# Minibinder changes against a CopY family repressor

The target was a CopY family transcriptional repressor from Cellulosilyticum: MDKQVKLSEAEWYIMNVLWENQKLEKDALELKQITKQLKEQTGWSSGTVRTMLLRLIDKGAVSVDQTTGVYKYSTLIDKERCVQEEASSFLERIYQGSISQFVACFAKKGKISKEEREEILQLINQMKEEE

The starting design was a 78-residue minibinder: SSLLSRLKLAFRFEALAFPLAVRAGFPEEEVREIQRLVEKLARLIERIEGPGGDAEYRRRLARYRAAKRAYEEEMRRQ

Predicted structure:
């Protein structure tokens, strides 16, 4: 089974730049290009971006190619797969815990209208049916 | 995909639950947890569909944000 790659929110910014570049079928990017594309959104220095790229390489998410004399970075992991893995784990937590805890607290104390109660119960039933 | 459908359904639940939990007097820790869940779900949905999403999603997100703003203002007064 392949090692699962877990990305921090900061690492998602870098991966999105690489994933969008790959989607547009452009040449692999240099550090300067990645830093430039992230500058307006993050304000990160090239040093910060380089540190994150090294961590992503160590995690197996990014490859580096230096055959052209400069370092070029590409993704090794699929965006849809990363989202799917993170989302599946998170949904299990919600289905297993959040619904039951909310219902218990609602029964104890709440000034919630009959209409609001019915709406939340309908959503809970829909969630159970789609499980 | 069924994943996106499940994310949107969970988002609708948590976004509705947030203002109800506030009004019901849930402990701050539990209200903050619902808040974190809504925002994580929103991020995941937008990673799949891109920013904005469909009209129903945008409407629910805007309603959640208004409720969040009201809650944050109330907490500052206390």

The site was mostly helical. Binder helix 1 ran from the target's Ala87 and Leu91 past Phe102 to the stretch from Ile112 to Glu130. Helix 2 lay against the target's Phe90, near its acidic Glu9 and Glu86. All structures and outcomes here were computed, and none was tested experimentally.

Every change was made in the binder, on the best design so far (the baseline).

## F13V, A24F, E30D

The F13V, A24F and E30D changes seemed to hurt predicted binding. Binder Phe13 had nestled among the target's Ile99, Phe102, Ile120, Ile124 and Met127, whereas Val13 reached only Leu123 and Met127. Phe24 gained contacts around target Phe106, and position 30 stayed unengaged. The emptier hydrophobic pocket was a plausible cause.

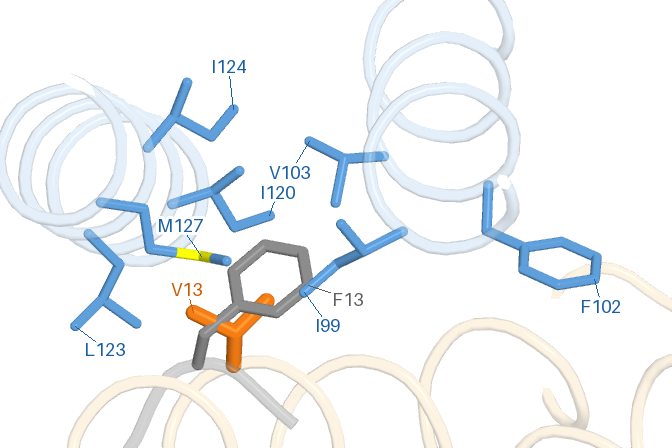
F13V beside target Ile99, Phe102, Ile120 and Met127, with the old side chain gray, the new one orange and target residues blue. Dashes in these pictures mark polar contacts in a single prediction; the description keeps to bonds found in a majority of the models.

## L7E, L16I, L20N

Per the model, L7E, L16I and L20N together probably impaired recognition severely. The mutant could not be placed reliably. Binder Leu7 had covered the target's Ala87 and Leu91, Leu16 its Ile120, and Leu20 its Phe102 and Ile112. Polar replacements at 7 and 20 likely suited these greasy surfaces poorly.

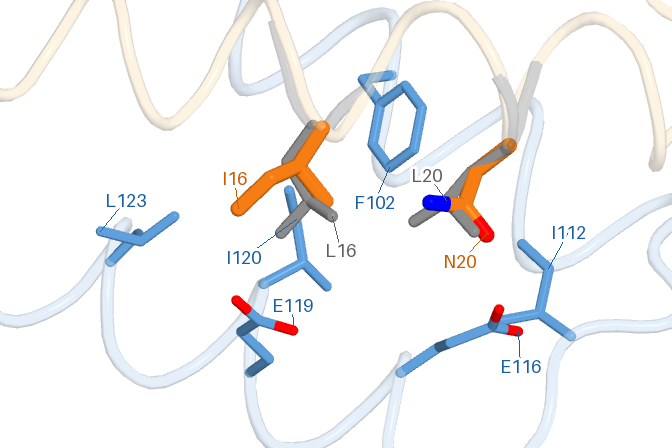
L20N and L16I laid onto the earlier pose, near target Phe102, Ile112 and Ile120.

## F13L

Following F13L, predicted binding was about unchanged, and the baseline stayed. Leu13 kept the target's Phe102 and Met127, trading the pocket's isoleucines for Ser98 and Leu123. An aromatic ring was apparently not essential here.

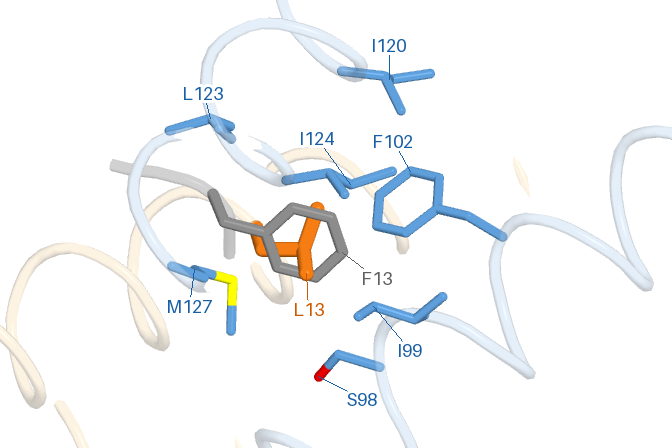
F13L among target Ser98, Phe102, Leu123 and Met127.

## L7F, F26L

The L7F and F26L changes seemed to weaken modelled binding. Phe7 kept the target's Ala87 and Leu91 and added Val83, but the binder's loop residue Leu26 left target Cys105 and only brushed Lys108. Binder Ala17 and Leu20 also lost target Phe102, so the cost may have arisen at that end.

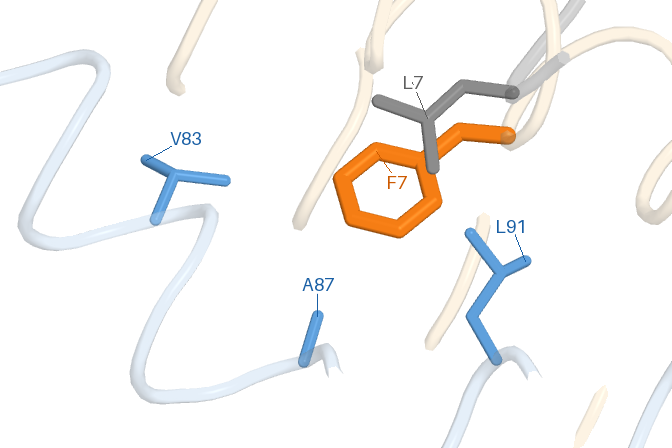
L7F beside target Val83, Ala87 and Leu91.

## E14D, E30D, R47Q

Per the model, E14D, E30D and R47Q probably impaired recognition. The shorter Asp14 lost a hydrogen bond to target Ser98. Gln47 gave up arginine's salt bridges with the target's Glu9 and Glu86 and its contact with Trp12, touching Val83 instead. Either loss could have mattered, while Asp30 had no stable partner.

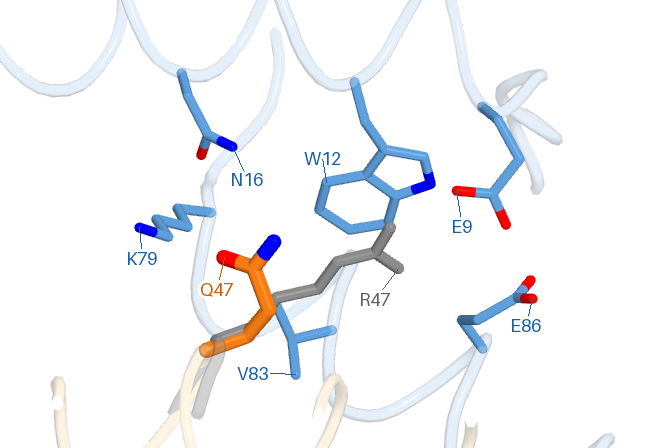
R47Q near target Glu9, Trp12, Val83 and Glu86.

## L3E, L9R

Following L3E and L9R, the complex showed poorer predicted binding. In helix 1, Glu3 kept target Gln84 but lost Ala87, and Arg9 paired with target Glu130 but left Met127. The new salt bridge apparently did not repay the lost nonpolar contacts.

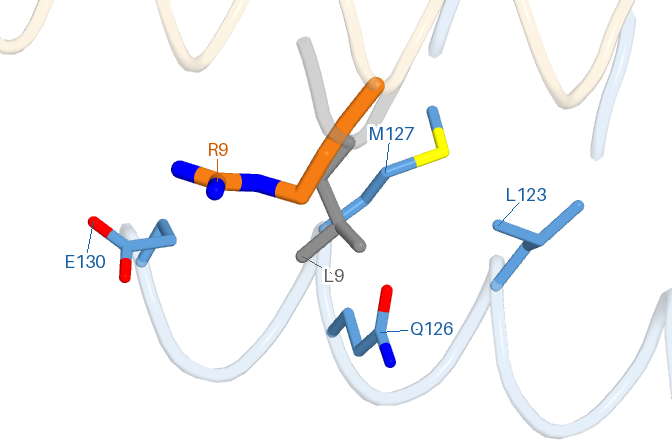
L9R near target Gln126, Met127 and Glu130.

## A24L

The A24L change seemed to do little for predicted binding and was not kept. Binder Ala24 had only skimmed the target's Lys109–Lys111 loop, while Leu24 met Cys105, Lys111 and Ile112. Neighboring Leu20 lost target Ile112 and Glu116, perhaps cancelling the gain.

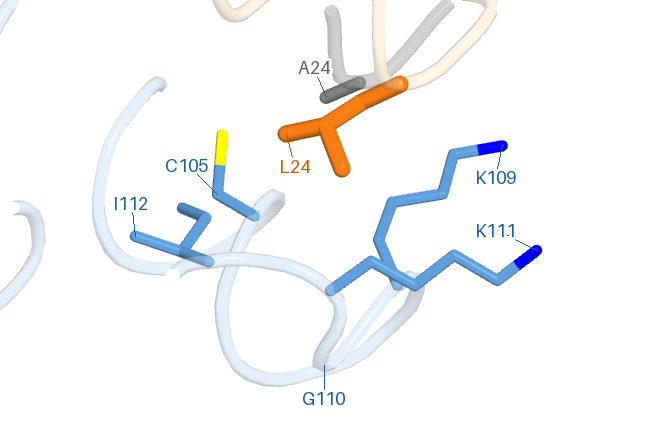
A24L beside target Cys105, Lys111 and Ile112.

## R23K, R47Y

Per the model, R23K and R47Y probably enhanced recognition, and this mutant became the baseline. Lys23 preserved a salt bridge to target Glu116 and a hydrogen bond to the Lys111 backbone. Tyr47 gave up arginine's salt bridges and lay against the target's Trp12, Asn16 and Val83, while binder Lys40 picked up Glu9. A broad ring plausibly suited this partly nonpolar patch.

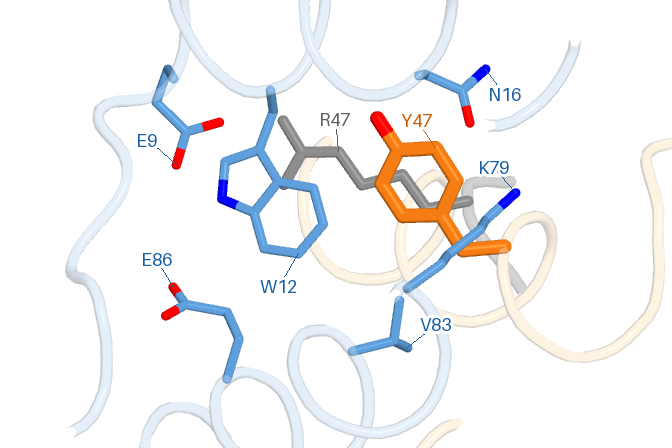
R47Y among target Glu9, Trp12, Asn16, Val83 and Glu86.

## A21V, E30L, L44M

Following A21V, E30L and L44M, predicted binding was much worse. In helix 2, Met44 exchanged the target's Phe90 for Val83. Val21 lost a faint touch on target Phe102, as did binder Phe26 its firmer one, and Leu30 only grazed target Gln101. These modest shifts did not fully explain so large a drop.

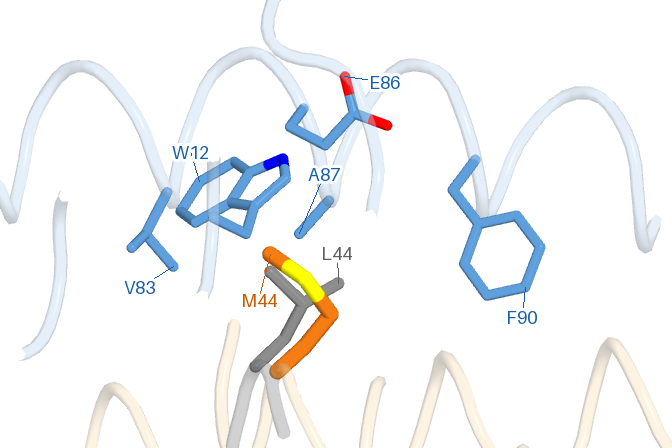
L44M near target Val83, Glu86, Ala87 and Phe90.

## R12N, L44I

The R12N and L44I changes seemed to hurt modelled binding. Asn12 still touched target Leu123. Ile44, however, lost leucine's hold on the target's Glu86, Ala87 and Phe90 and hardly reached Val83. Branching close to the backbone may have fitted this spot badly.

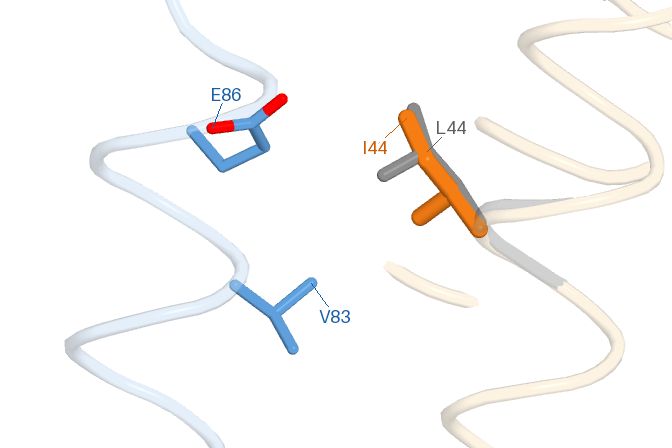
L44I near target Val83 and Glu86, with the old binder laid onto the new pose.

## F26Y

Per the model, F26Y probably left recognition intact, and the baseline stood. Tyr26 kept the target's Phe102 and Cys105, added Phe106 and hydrogen-bonded to the Phe102 backbone. These additions brought no clear benefit, possibly because burying a hydroxyl has its own cost.

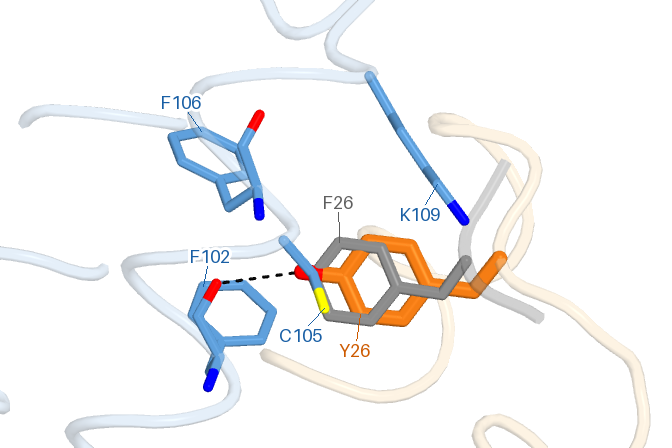
F26Y beside target Phe102, Cys105 and Phe106.

## L16N, K40L

Following L16N and K40L, predicted binding fell sharply, and no trustworthy pose emerged. Binder Leu16 had rested on the target's Glu119 and Ile120, and Lys40 had formed salt bridges with its Glu9 and Glu86. The mutant removed both a hydrophobic contact and a matching charge, and either could have been responsible.

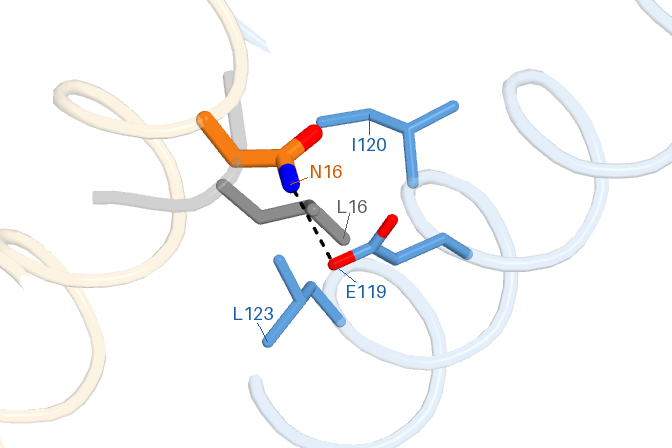
L16N near target Glu119, Ile120 and Leu123.

## L37H

The L37H change seemed to help predicted binding and was carried forward. In helix 2, His37 retained leucine's contact with target Phe90 and added a hydrogen bond to Ser98. A ring with polar nitrogens likely suited this boundary between aromatic and polar surface.

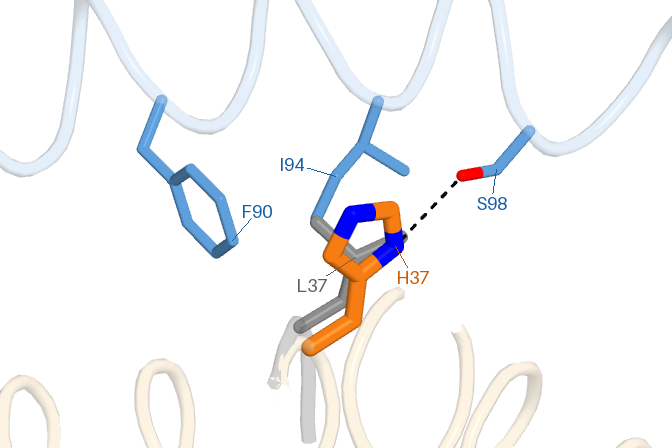
L37H near target Phe90, Ile94 and Ser98.

## F13M, F26L, L44F

Per the model, F13M, F26L and L44F probably impaired recognition. Met13 lost the target's Ile99, Ile120 and Ile124, and Leu26 moved from Phe102 and Cys105 to Lys108. Phe44 kept leucine's partners and added target Trp12, but binder His37 lost its hydrogen bond. Leu26 had slipped similarly before, making it a suspect.

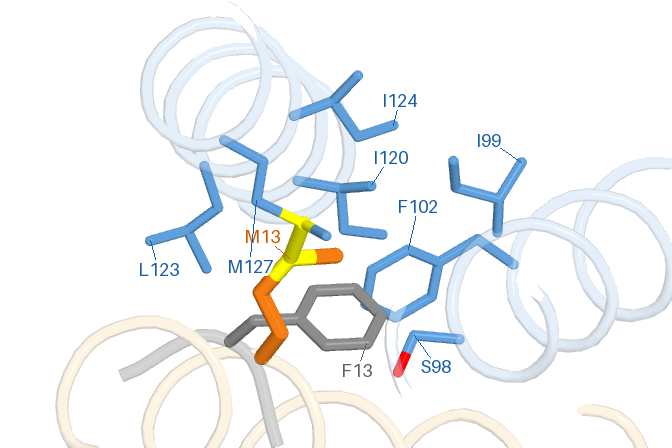
F13M among target Ile99, Phe102, Ile120, Leu123 and Met127.

## F13V, L16H, K23Y

Following F13V, L16H and K23Y, the complex showed weaker predicted binding. Val13 again fell short of the target's Ile99, Ile120 and Ile124. His16 kept leucine's neighbors but was more polar, and uncharged Tyr23 lost the salt bridge to target Glu116. Each could have contributed.

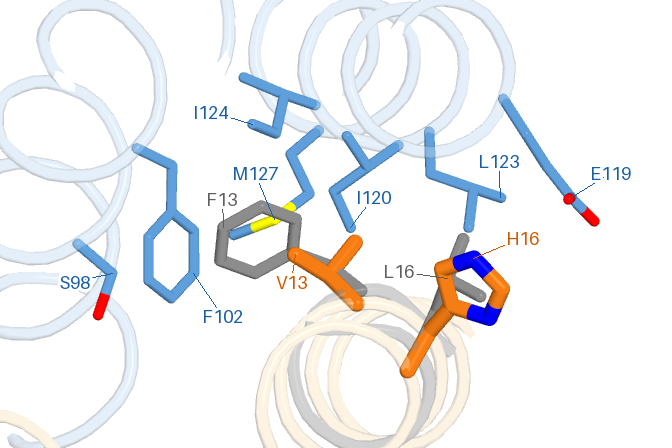
F13V and L16H near target Phe102, Glu119, Ile120 and Leu123.

## E14F, V38A, I48M

The E14F, V38A and I48M changes seemed to improve predicted binding, giving a new baseline. Phe14 replaced a hydrogen bond to target Ser98 with packing against Ile94, Ser98 and Phe102. Binder Ala17, Ala21 and Phe26 gained target Phe106. Position 38 remained unengaged, and Met48 kept target Val83. Extra hydrophobic burial at 14 was the likeliest explanation, though it was not tested alone.

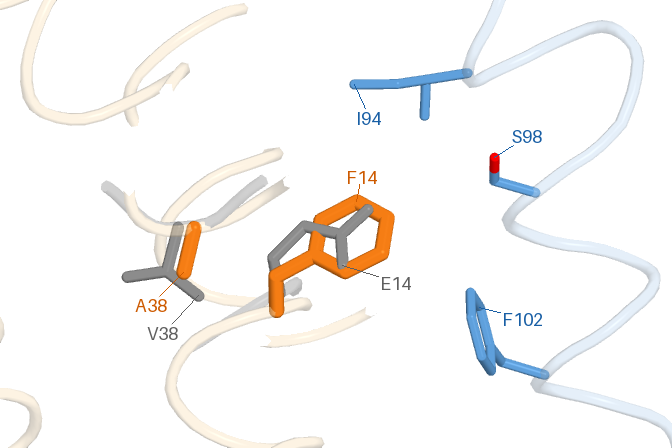
E14F and V38A, with target Ile94, Ser98 and Phe102.

## F13E, L16M

Per the model, F13E and L16M probably impaired recognition greatly. The binder shifted, leaving Glu13 against target Ala107 and Met16 just grazing it. Their former contacts around target Ile120 vanished. The cost of burying a charge in the hydrophobic pocket plausibly drove the move.

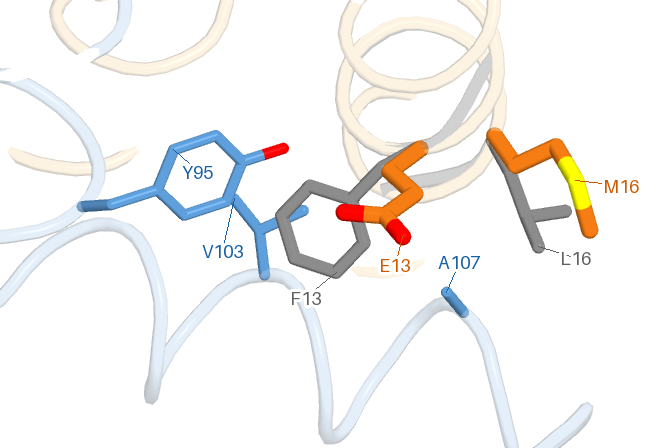
F13E and L16M near target Tyr95, Val103 and Ala107, with the old binder laid onto the new pose.

## K23R

Following K23R, predicted binding was essentially unchanged, and Lys23 stayed. Both side chains formed a salt bridge with target Glu116. Their equivalence suggested that R47Y had supplied the earlier paired gain, although the baseline had since changed.

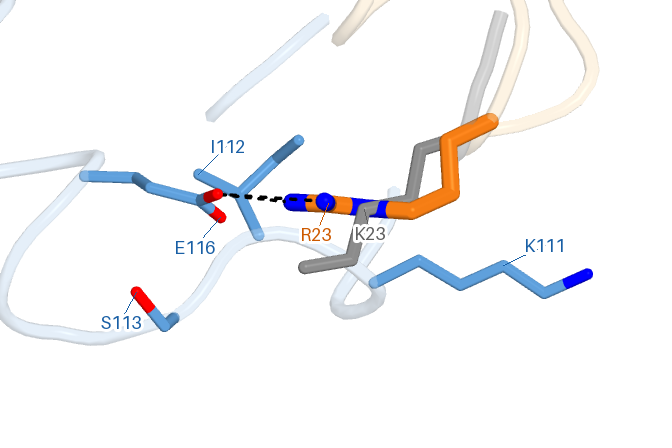
K23R near target Lys111 and Glu116.

## What the target favored

The best design carried E14F, R23K, L37H, V38A, R47Y and I48M: SSLLSRLKLAFRFFALAFPLAVKAGFPEEEVREIQRHAEKLARLIEYMEGPGGDAEYRRRLARYRAAKRAYEEEMRRQ

It was predicted to bind far better than the start, with a confidently modelled interface.

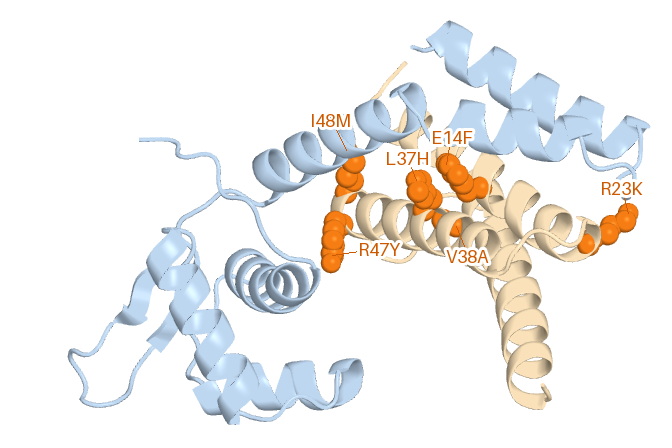
The final complex, with the target pale blue, the binder pale orange and side chains differing from the start as orange spheres.

On binder helix 1, the predictions favored a hydrophobic face: Phe or Leu at 13 in the pocket by target Met127, Phe14 against target Ile94 and Phe102, and leucines at 3, 7, 9, 16 and 20. Lys or Arg at 23 matched target Glu116, and an aromatic residue at 26 covered target Cys105.

On helix 2, they favored His37 between the target's Phe90 and Ser98, Lys40 by its Glu9 and Glu86, Leu44 against its Phe90, and Tyr47 against its Trp12.

The predictions argued against charged or polar replacements on the hydrophobic face, Val at 13, Leu at 26 and other side chains at 44, although all these came from mutants with several changes. Added contacts alone, as with Leu24 or Tyr26, did not improve predicted binding.